The target is the FeoB-type G domain of the Fe(2+) transporter FeoB from Staphylococcus aureus.

Target sequence: MENYCILGNPNVGKTSLFNALTGSYEYIGNWSGVTVEKKVGKLKENVGQLIDLPGTYDLSPISKDETVVTDYLLNDSFSGIINIVDASQLKRNMQLTVQLLELNQPIYIGLNMIDVATKRGIKIDYHKLMKKLKTPIFPVVARTGKGTKHLLGEIKHLGEG

Starting nanobody, numbered sequentially rather than by an antibody scheme: QVQLVESGGGLVQPGGSLRLSCAASGFTFDEYYMNWVRQPPGKGLEWVSDIHPEVDVATYADSVEGRFTIIRDNDKKMVYLQMTSLKTEDTAVYYCARGPKSDWAWLQGNLFDYEGQGTQVTVSS

The predicted pose of the binder on its target:
Amino acid sequence: MENYCILGNPNVGKTSLFNALTGSYEYIGNWSGVTVEKKVGKLKENVGQLIDLPGTYDLSPISKDETVVTDYLLNDSFSGIINIVDASQLKRNMQLTVQLLELNQPIYIGLNMIDVATKRGIKIDYHKLMKKLKTPIFPVVARTGKGTKHLLGEIKHLGEG
Amino acid sequence: QVQLVESGGGLVQPGGSLRLSCAASGFTFDEYYMNWVRQPPGKGLEWVSDIHPEVDVATYADSVEGRFTIIRDNDKKMVYLQMTSLKTEDTAVYYCARGPKSDWAWLQGNLFDYEGQGTQVTVSS
Repeated sequence: MENYCILGNPNVGKTSLFNALTGSYEYIGNWSGVTVEKKVGKLKENVGQLIDLPGTYDLSPISKDETVVTDYLLNDSFSGIINIVDASQLKRNMQLTVQLLELNQPIYIGLNMIDVATKRGIKIDYHKLMKKLKTPIFPVVARTGKGTKHLLGEIKHLGEG
Repeated sequence: QVQLVESGGGLVQPGGSLRLSCAASGFTFDEYYMNWVRQPPGKGLEWVSDIHPEVDVATYADSVEGRFTIIRDNDKKMVYLQMTSLKTEDTAVYYCARGPKSDWAWLQGNLFDYEGQGTQVTVSS
């Protein structure tokens, strides 16, 4: 069973994307030794399990939630990271993404809030960003699940080789 | 059998508008990026635009951004290119092209595998 984690800044639609990718929780509890909620679900398309990490702005932890994230990424075994980013706040979200790309782990970037970005007049050329980061970026609509089948198909493809 | 049939080309004056259509058949349309590419007279193919299979997000070449709009209708298996503020430099044969299923293939430079016969757009005063 492949294990994935989902991570992003607070309030970028991570919970909605988790639900769209899994449909429901298989486990709800706390991270060991702290009162920070831990959620685990089964990914659709038989991809594996998804662990919902607390939201964080970067990997320099200040809070209990952020410490949980860094401890997991440093000390646990996993198959890859789904990093959800807010297209309307891309510069701020990229602080975390750049740090994650420095890890020697597969990163799958979900680009959410494209409709919000468009309404604010923010242009996103995500293909240019993919070339700069040398990493696939997957547009999604977390609220409706649009784009999640494509994202899961790509995770399954990359996980296989 | 993959088929892509373009239509809607013609002669227009600079500053004019035109809408191209592409009818797709023979494949699972909603799984693929779709593209417009063009071939100006005496030149090679030039990428114009693409659109994501599921999410309403598109990208454009710098030369057409703000003037062209790509639209897809997955129910009708159609792709459109709405062109406005046309320039003489936009004169070309325009092709609808099937893009990759995989963004990984896109990163490796595999942008499209099938294209139609094209439709001629001529912008001339």

All structures and binding outcomes here are computed predictions, not laboratory measurements.

The first design is the mutant Q108F/N110R, and its predicted binding is about that of the start. Binder position 108 makes no lasting contact as either glutamine or phenylalanine. Asn110 has no steady partner either, and the arginine only brings a positive charge near the target's Lys131. Neither mutation is kept.

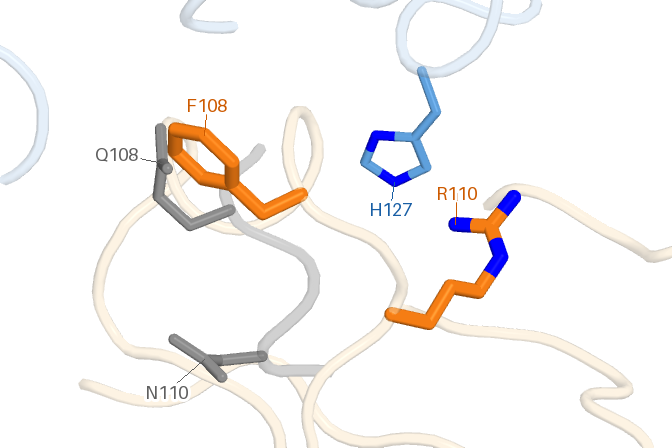
Q108F/N110R near target His127, with the old binder laid onto the new pose, old side chains in gray, new ones in orange and target residues in blue. These views use one predicted model apiece and draw its polar contacts as dashes; the text goes by what most predictions agree on, which may be fewer bonds.

The binder next receives E54H, and the predicted outcome is a steep decline in binding. Its Glu54 lies against the target's Gly147 and hydrogen-bonds to the backbone of Gly147 and His150. With histidine, the binder cannot be placed reliably. A carboxylate is well suited to accepting bonds from backbone amides, and the ring probably cannot reproduce that arrangement.

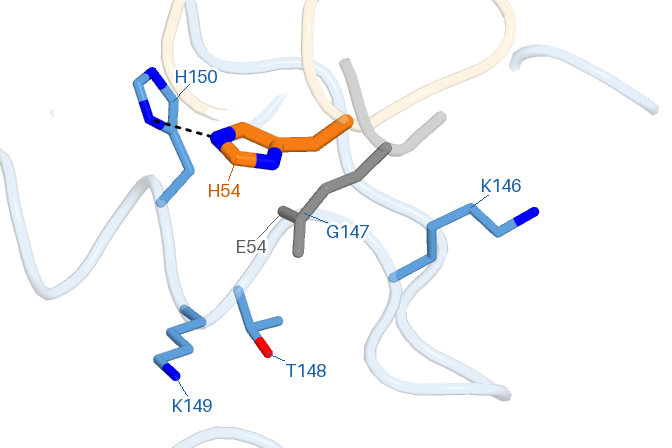
E54H with target residues Lys146 through His150.

When it comes to S102N, modelled binding gets worse. The binder's Ser102 hydrogen-bonds to Glu154 on a target helix, whereas asparagine merely rests against it. The short hydroxyl seems better placed for this bond than the longer amide, and serine stays.

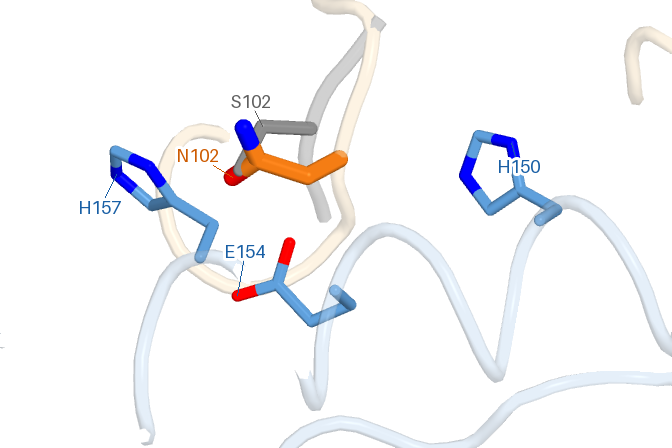
S102N with target His150, Glu154 and His157.

Introducing E54L is predicted to lower binding sharply, and again no trustworthy pose emerges. Leucine is close to glutamate in size, but its side chain cannot hydrogen-bond to the target backbone at Gly147 or His150. Together with the histidine result, this suggests that filling the space is not enough.

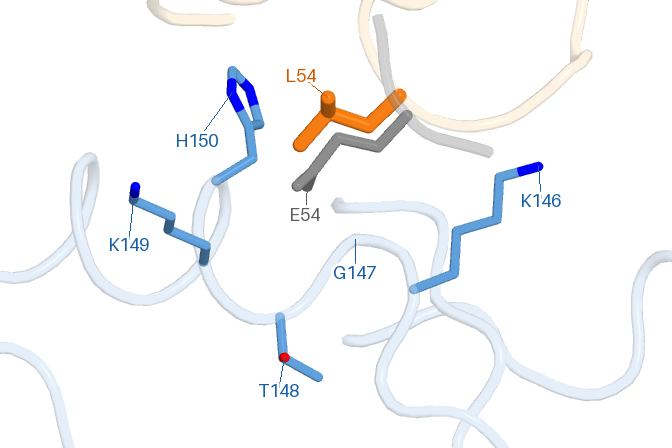
E54L with target residues Lys146 through His150.

For predicted binding, W104F/N110R is beneficial, and this becomes the best design so far. The binder's Trp104 sits against the target's Pro136 and Leu158; the smaller phenylalanine keeps both and also touches Glu154. Arg110 has no steady partner. An easier fit at 104 is therefore plausible, although the pair does not separate the two effects.

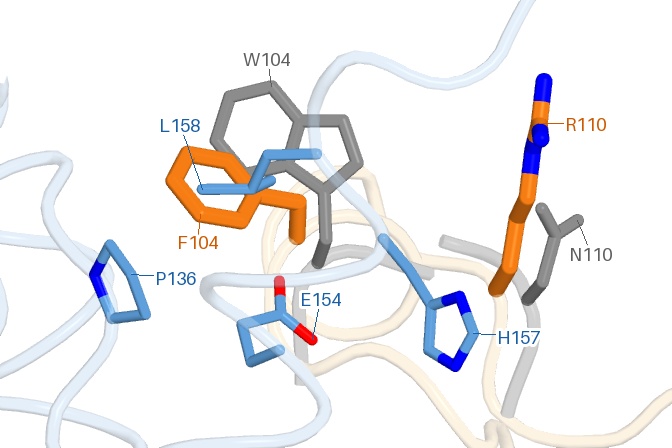
W104F/N110R with target Pro136, Glu154, His157 and Leu158.

With E54Q/T59K added to that design, affinity is expected to fall steeply. Beforehand, the binder's Glu54 bonds to the target backbone, while its Thr59 lies against target Tyr126 and His127 and hydrogen-bonds to the latter. Afterwards, the pose is too uncertain to read. Losing the charge at 54, putting a long cation at 59, or both could be responsible.

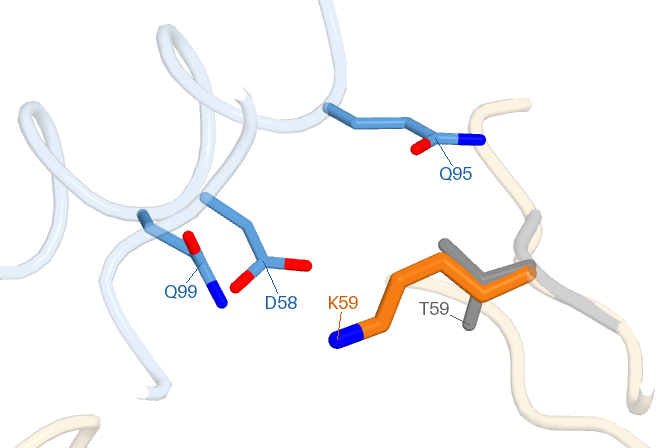
T59K with target Asp58, Gln95 and Gln99, the old binder laid onto the new pose.

In the mutant D50Q/F104H, computed binding is diminished. The binder's Gln50 preserves aspartate's hydrogen bond and packing with target His127, but lacks its charge. At 104, the more polar histidine still meets the target's Pro136 and Leu158 but loses Glu154. Either mutation could carry the cost, and both are dropped.

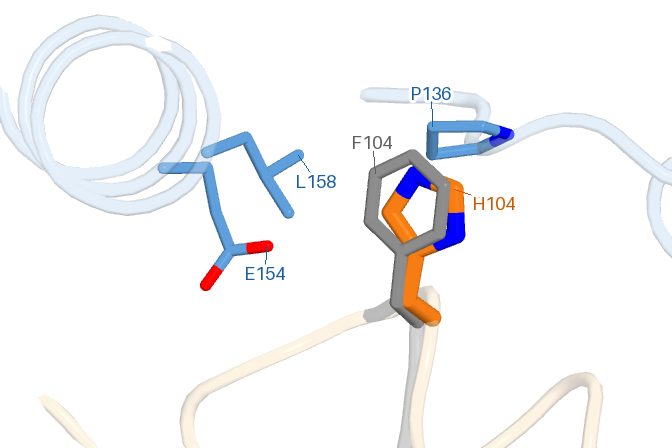
F104H with target Pro136, Glu154 and Leu158.

The next change is F104M/W106F, and the outcome is a decline in predicted binding. Methionine retains the target partners of the binder's Phe104. Trp106, however, spans the target's His127, Met130 and Lys131, and phenylalanine reaches only His127. Reduced coverage of this helix is the likelier explanation, though W106F is not tested alone.

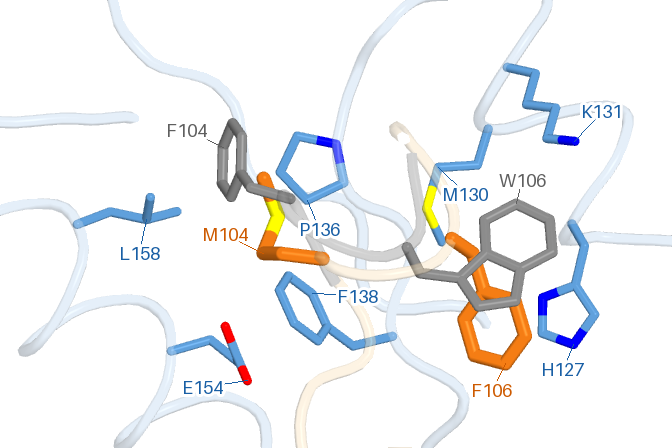
F104M/W106F with target His127, Met130, Lys131, Pro136, Phe138, Glu154 and Leu158.

As for F104A, modelled binding gets better, and alanine joins Arg110 in the best design so far. Phenylalanine leans on the target's Pro136, Glu154 and Leu158, whereas alanine only grazes Met130, Pro136 and Glu154. The binder's Glu54 also loses its bond to the target's His150 backbone. The contacts do not explain the gain, but a large side chain appears unnecessary at 104.

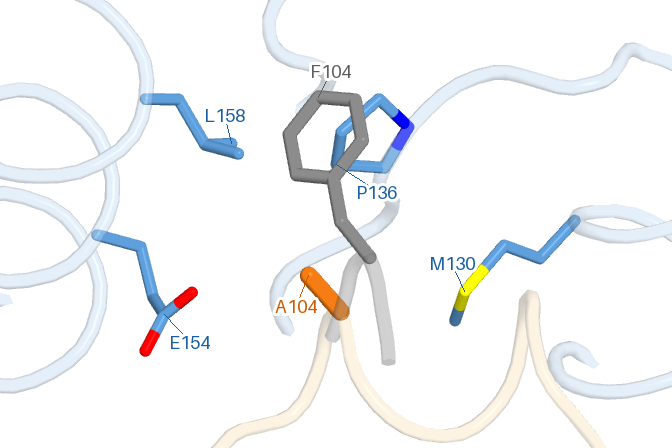
F104A with target Met130, Pro136, Glu154 and Leu158.

Introducing V57I/D103P raises predicted binding, and both mutations are carried forward. The binder's Ile57 keeps valine's contacts with target Ile114, Tyr126 and Pro139 and adds Ile124. Where Asp103 touches only the target's Phe138, proline fits against Met130, Pro136, Ile137 and Phe138. Trading a charge for a compact ring plausibly suits this nonpolar patch and may stiffen the binder loop, but this design alone cannot apportion the credit.

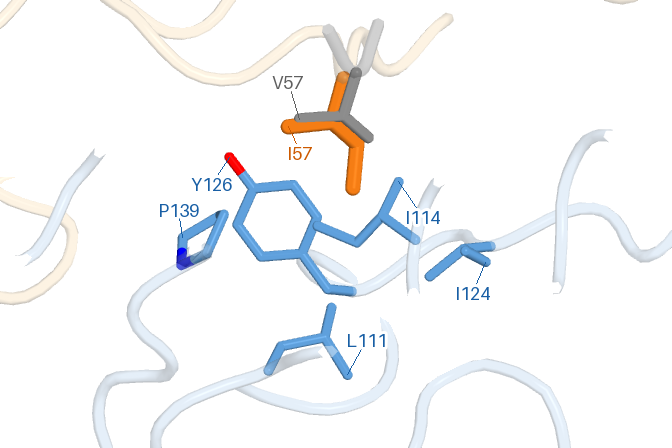
V57I with target Leu111, Ile114, Ile124, Tyr126 and Pro139.

With P103F, affinity is expected to decrease greatly. Phenylalanine still meets the target's Met130 and Pro136, but exchanges proline's strand contacts, Ile137 and Phe138, for Lys134 and Thr135 in the adjoining loop. Salt bridges from binder Asp62 and Glu65 to target Lys128 and Lys123 also vanish, while one forms from binder Glu31 to target Lys149. The bulky ring seems to shift the whole binder, and proline stays.

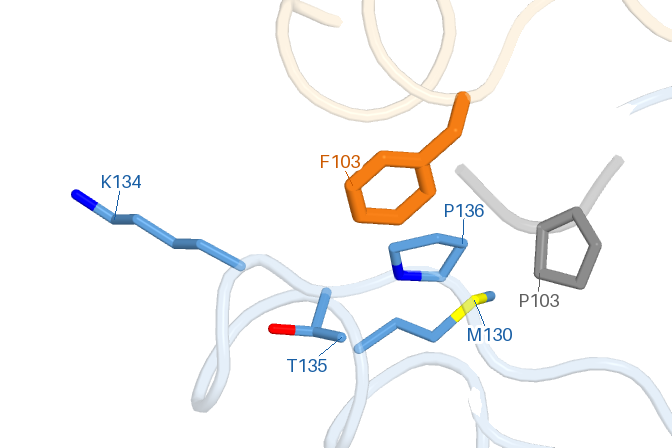
P103F with target Met130, Lys134, Thr135 and Pro136, the old binder laid onto the new pose.

The mutant Y33W shows diminished binding in the prediction. The binder's Tyr33 hydrogen-bonds to the target's Tyr126, while tryptophan, lacking the hydroxyl, only presses against it. The salt bridge from binder Asp62 to target Lys128 is lost too. Extra ring surface apparently does not make up for the polar bond.

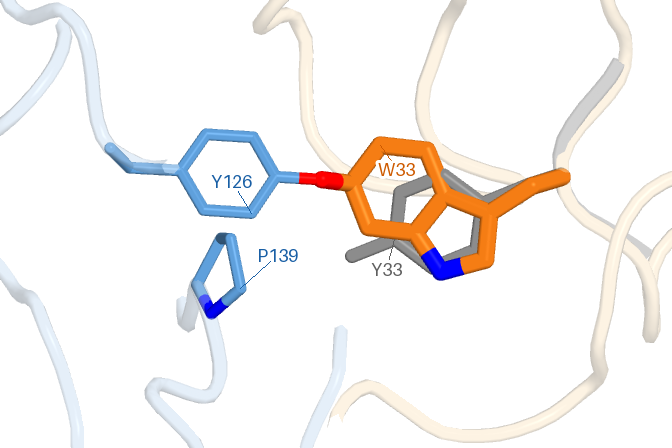
Y33W with target Tyr126 and Pro139.

The binder then receives R110E, and the outcome is essentially no change in computed binding. Neither side chain holds a contact with the target, which probably explains why reversing the charge matters so little. The best design so far retains Arg110.

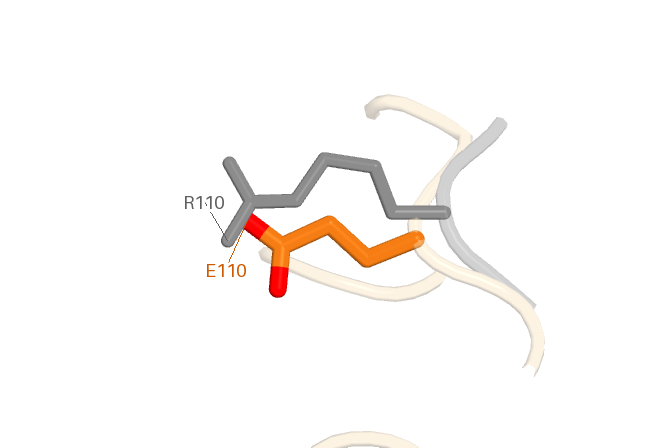
R110E, with no target residue near enough to be drawn.

When it comes to E31T/V55S, predicted binding gets far worse. The binder's Val55 nestles among target Pro139, Val140, Val141 and Lys146, and the backbone of its Glu31 hydrogen-bonds to target His150. Neither replacement keeps a steady contact, and the bond from binder Tyr33 to target Tyr126 also goes. A small polar serine is probably a poor match for valine's largely nonpolar site, though E31T may contribute.

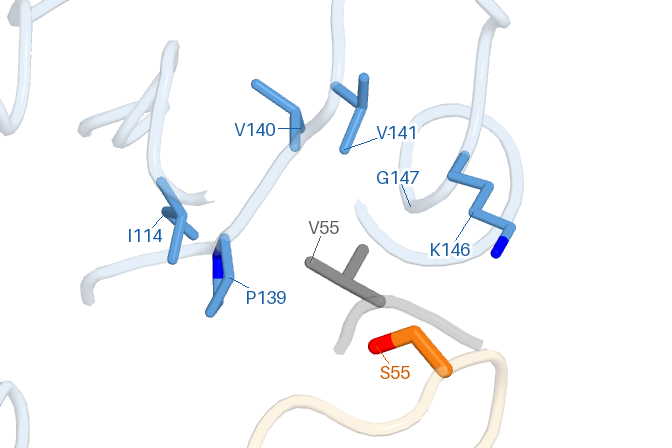
V55S with target Ile114, Pro139, Val140, Val141, Lys146 and Gly147.

Introducing I57V is predicted to leave binding about where it is, so the best design so far keeps isoleucine. Valine gives up the target's Ile124 but holds Ile114, Tyr126 and Pro139. Because this reversion leaves the binder's Pro103 in place, it points to D103P as the main source of the earlier joint gain.

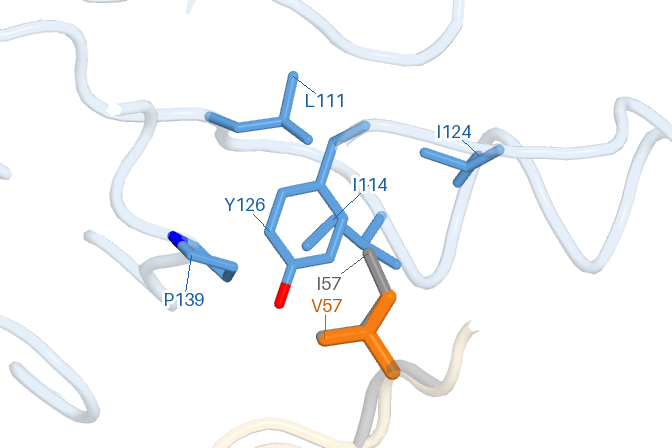
I57V with target Leu111, Ile114, Ile124, Tyr126 and Pro139.

The best design overall carries V57I/D103P/W104A/N110R. It is predicted to bind far better than the starting nanobody, and its interface is modelled with confidence.

Final sequence: QVQLVESGGGLVQPGGSLRLSCAASGFTFDEYYMNWVRQPPGKGLEWVSDIHPEVDIATYADSVEGRFTIIRDNDKKMVYLQMTSLKTEDTAVYYCARGPKSPAAWLQGRLFDYEGQGTQVTVSS

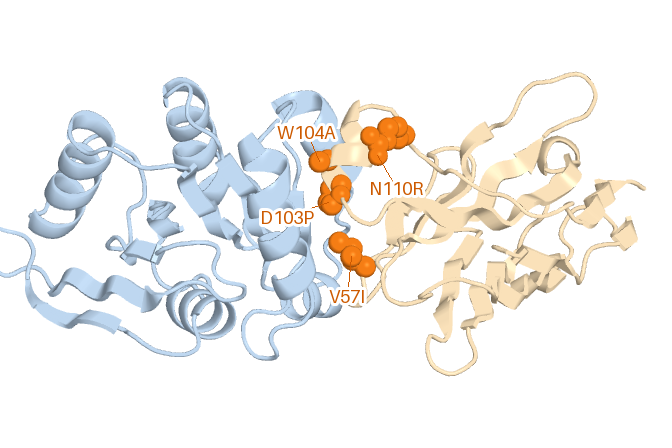
The final complex, with the target in pale blue, the binder in pale orange and the side chains of V57I/D103P/W104A/N110R as orange spheres.

The predictions favor a binder that covers the target's nonpolar surface around Pro136 to Val141 with compact hydrophobic side chains: proline at 103, valine at 55, and either isoleucine or valine at 57. Alanine does better than phenylalanine at binder position 104. Bulk appears useful at 106, where tryptophan spans the target helix from His127 to Lys131, although the evidence for both 106 and 55 comes from paired mutations.

Around this core, the predictions favor keeping specific hydrogen bonds: binder Glu54 to the target's Gly147 backbone, Tyr33 to target Tyr126, and Ser102 to target Glu154. The binder's Asp50 and Thr59 also engage target His127, and its Asp62 and Glu65 pair with target lysines, but their individual contributions are untested. The changes most worth avoiding are replacing Glu54, placing a large aromatic ring at 103 and, probably, making 55 small and polar. Binder positions 108 and 110 form no steady contact and show little sign of affecting predicted binding.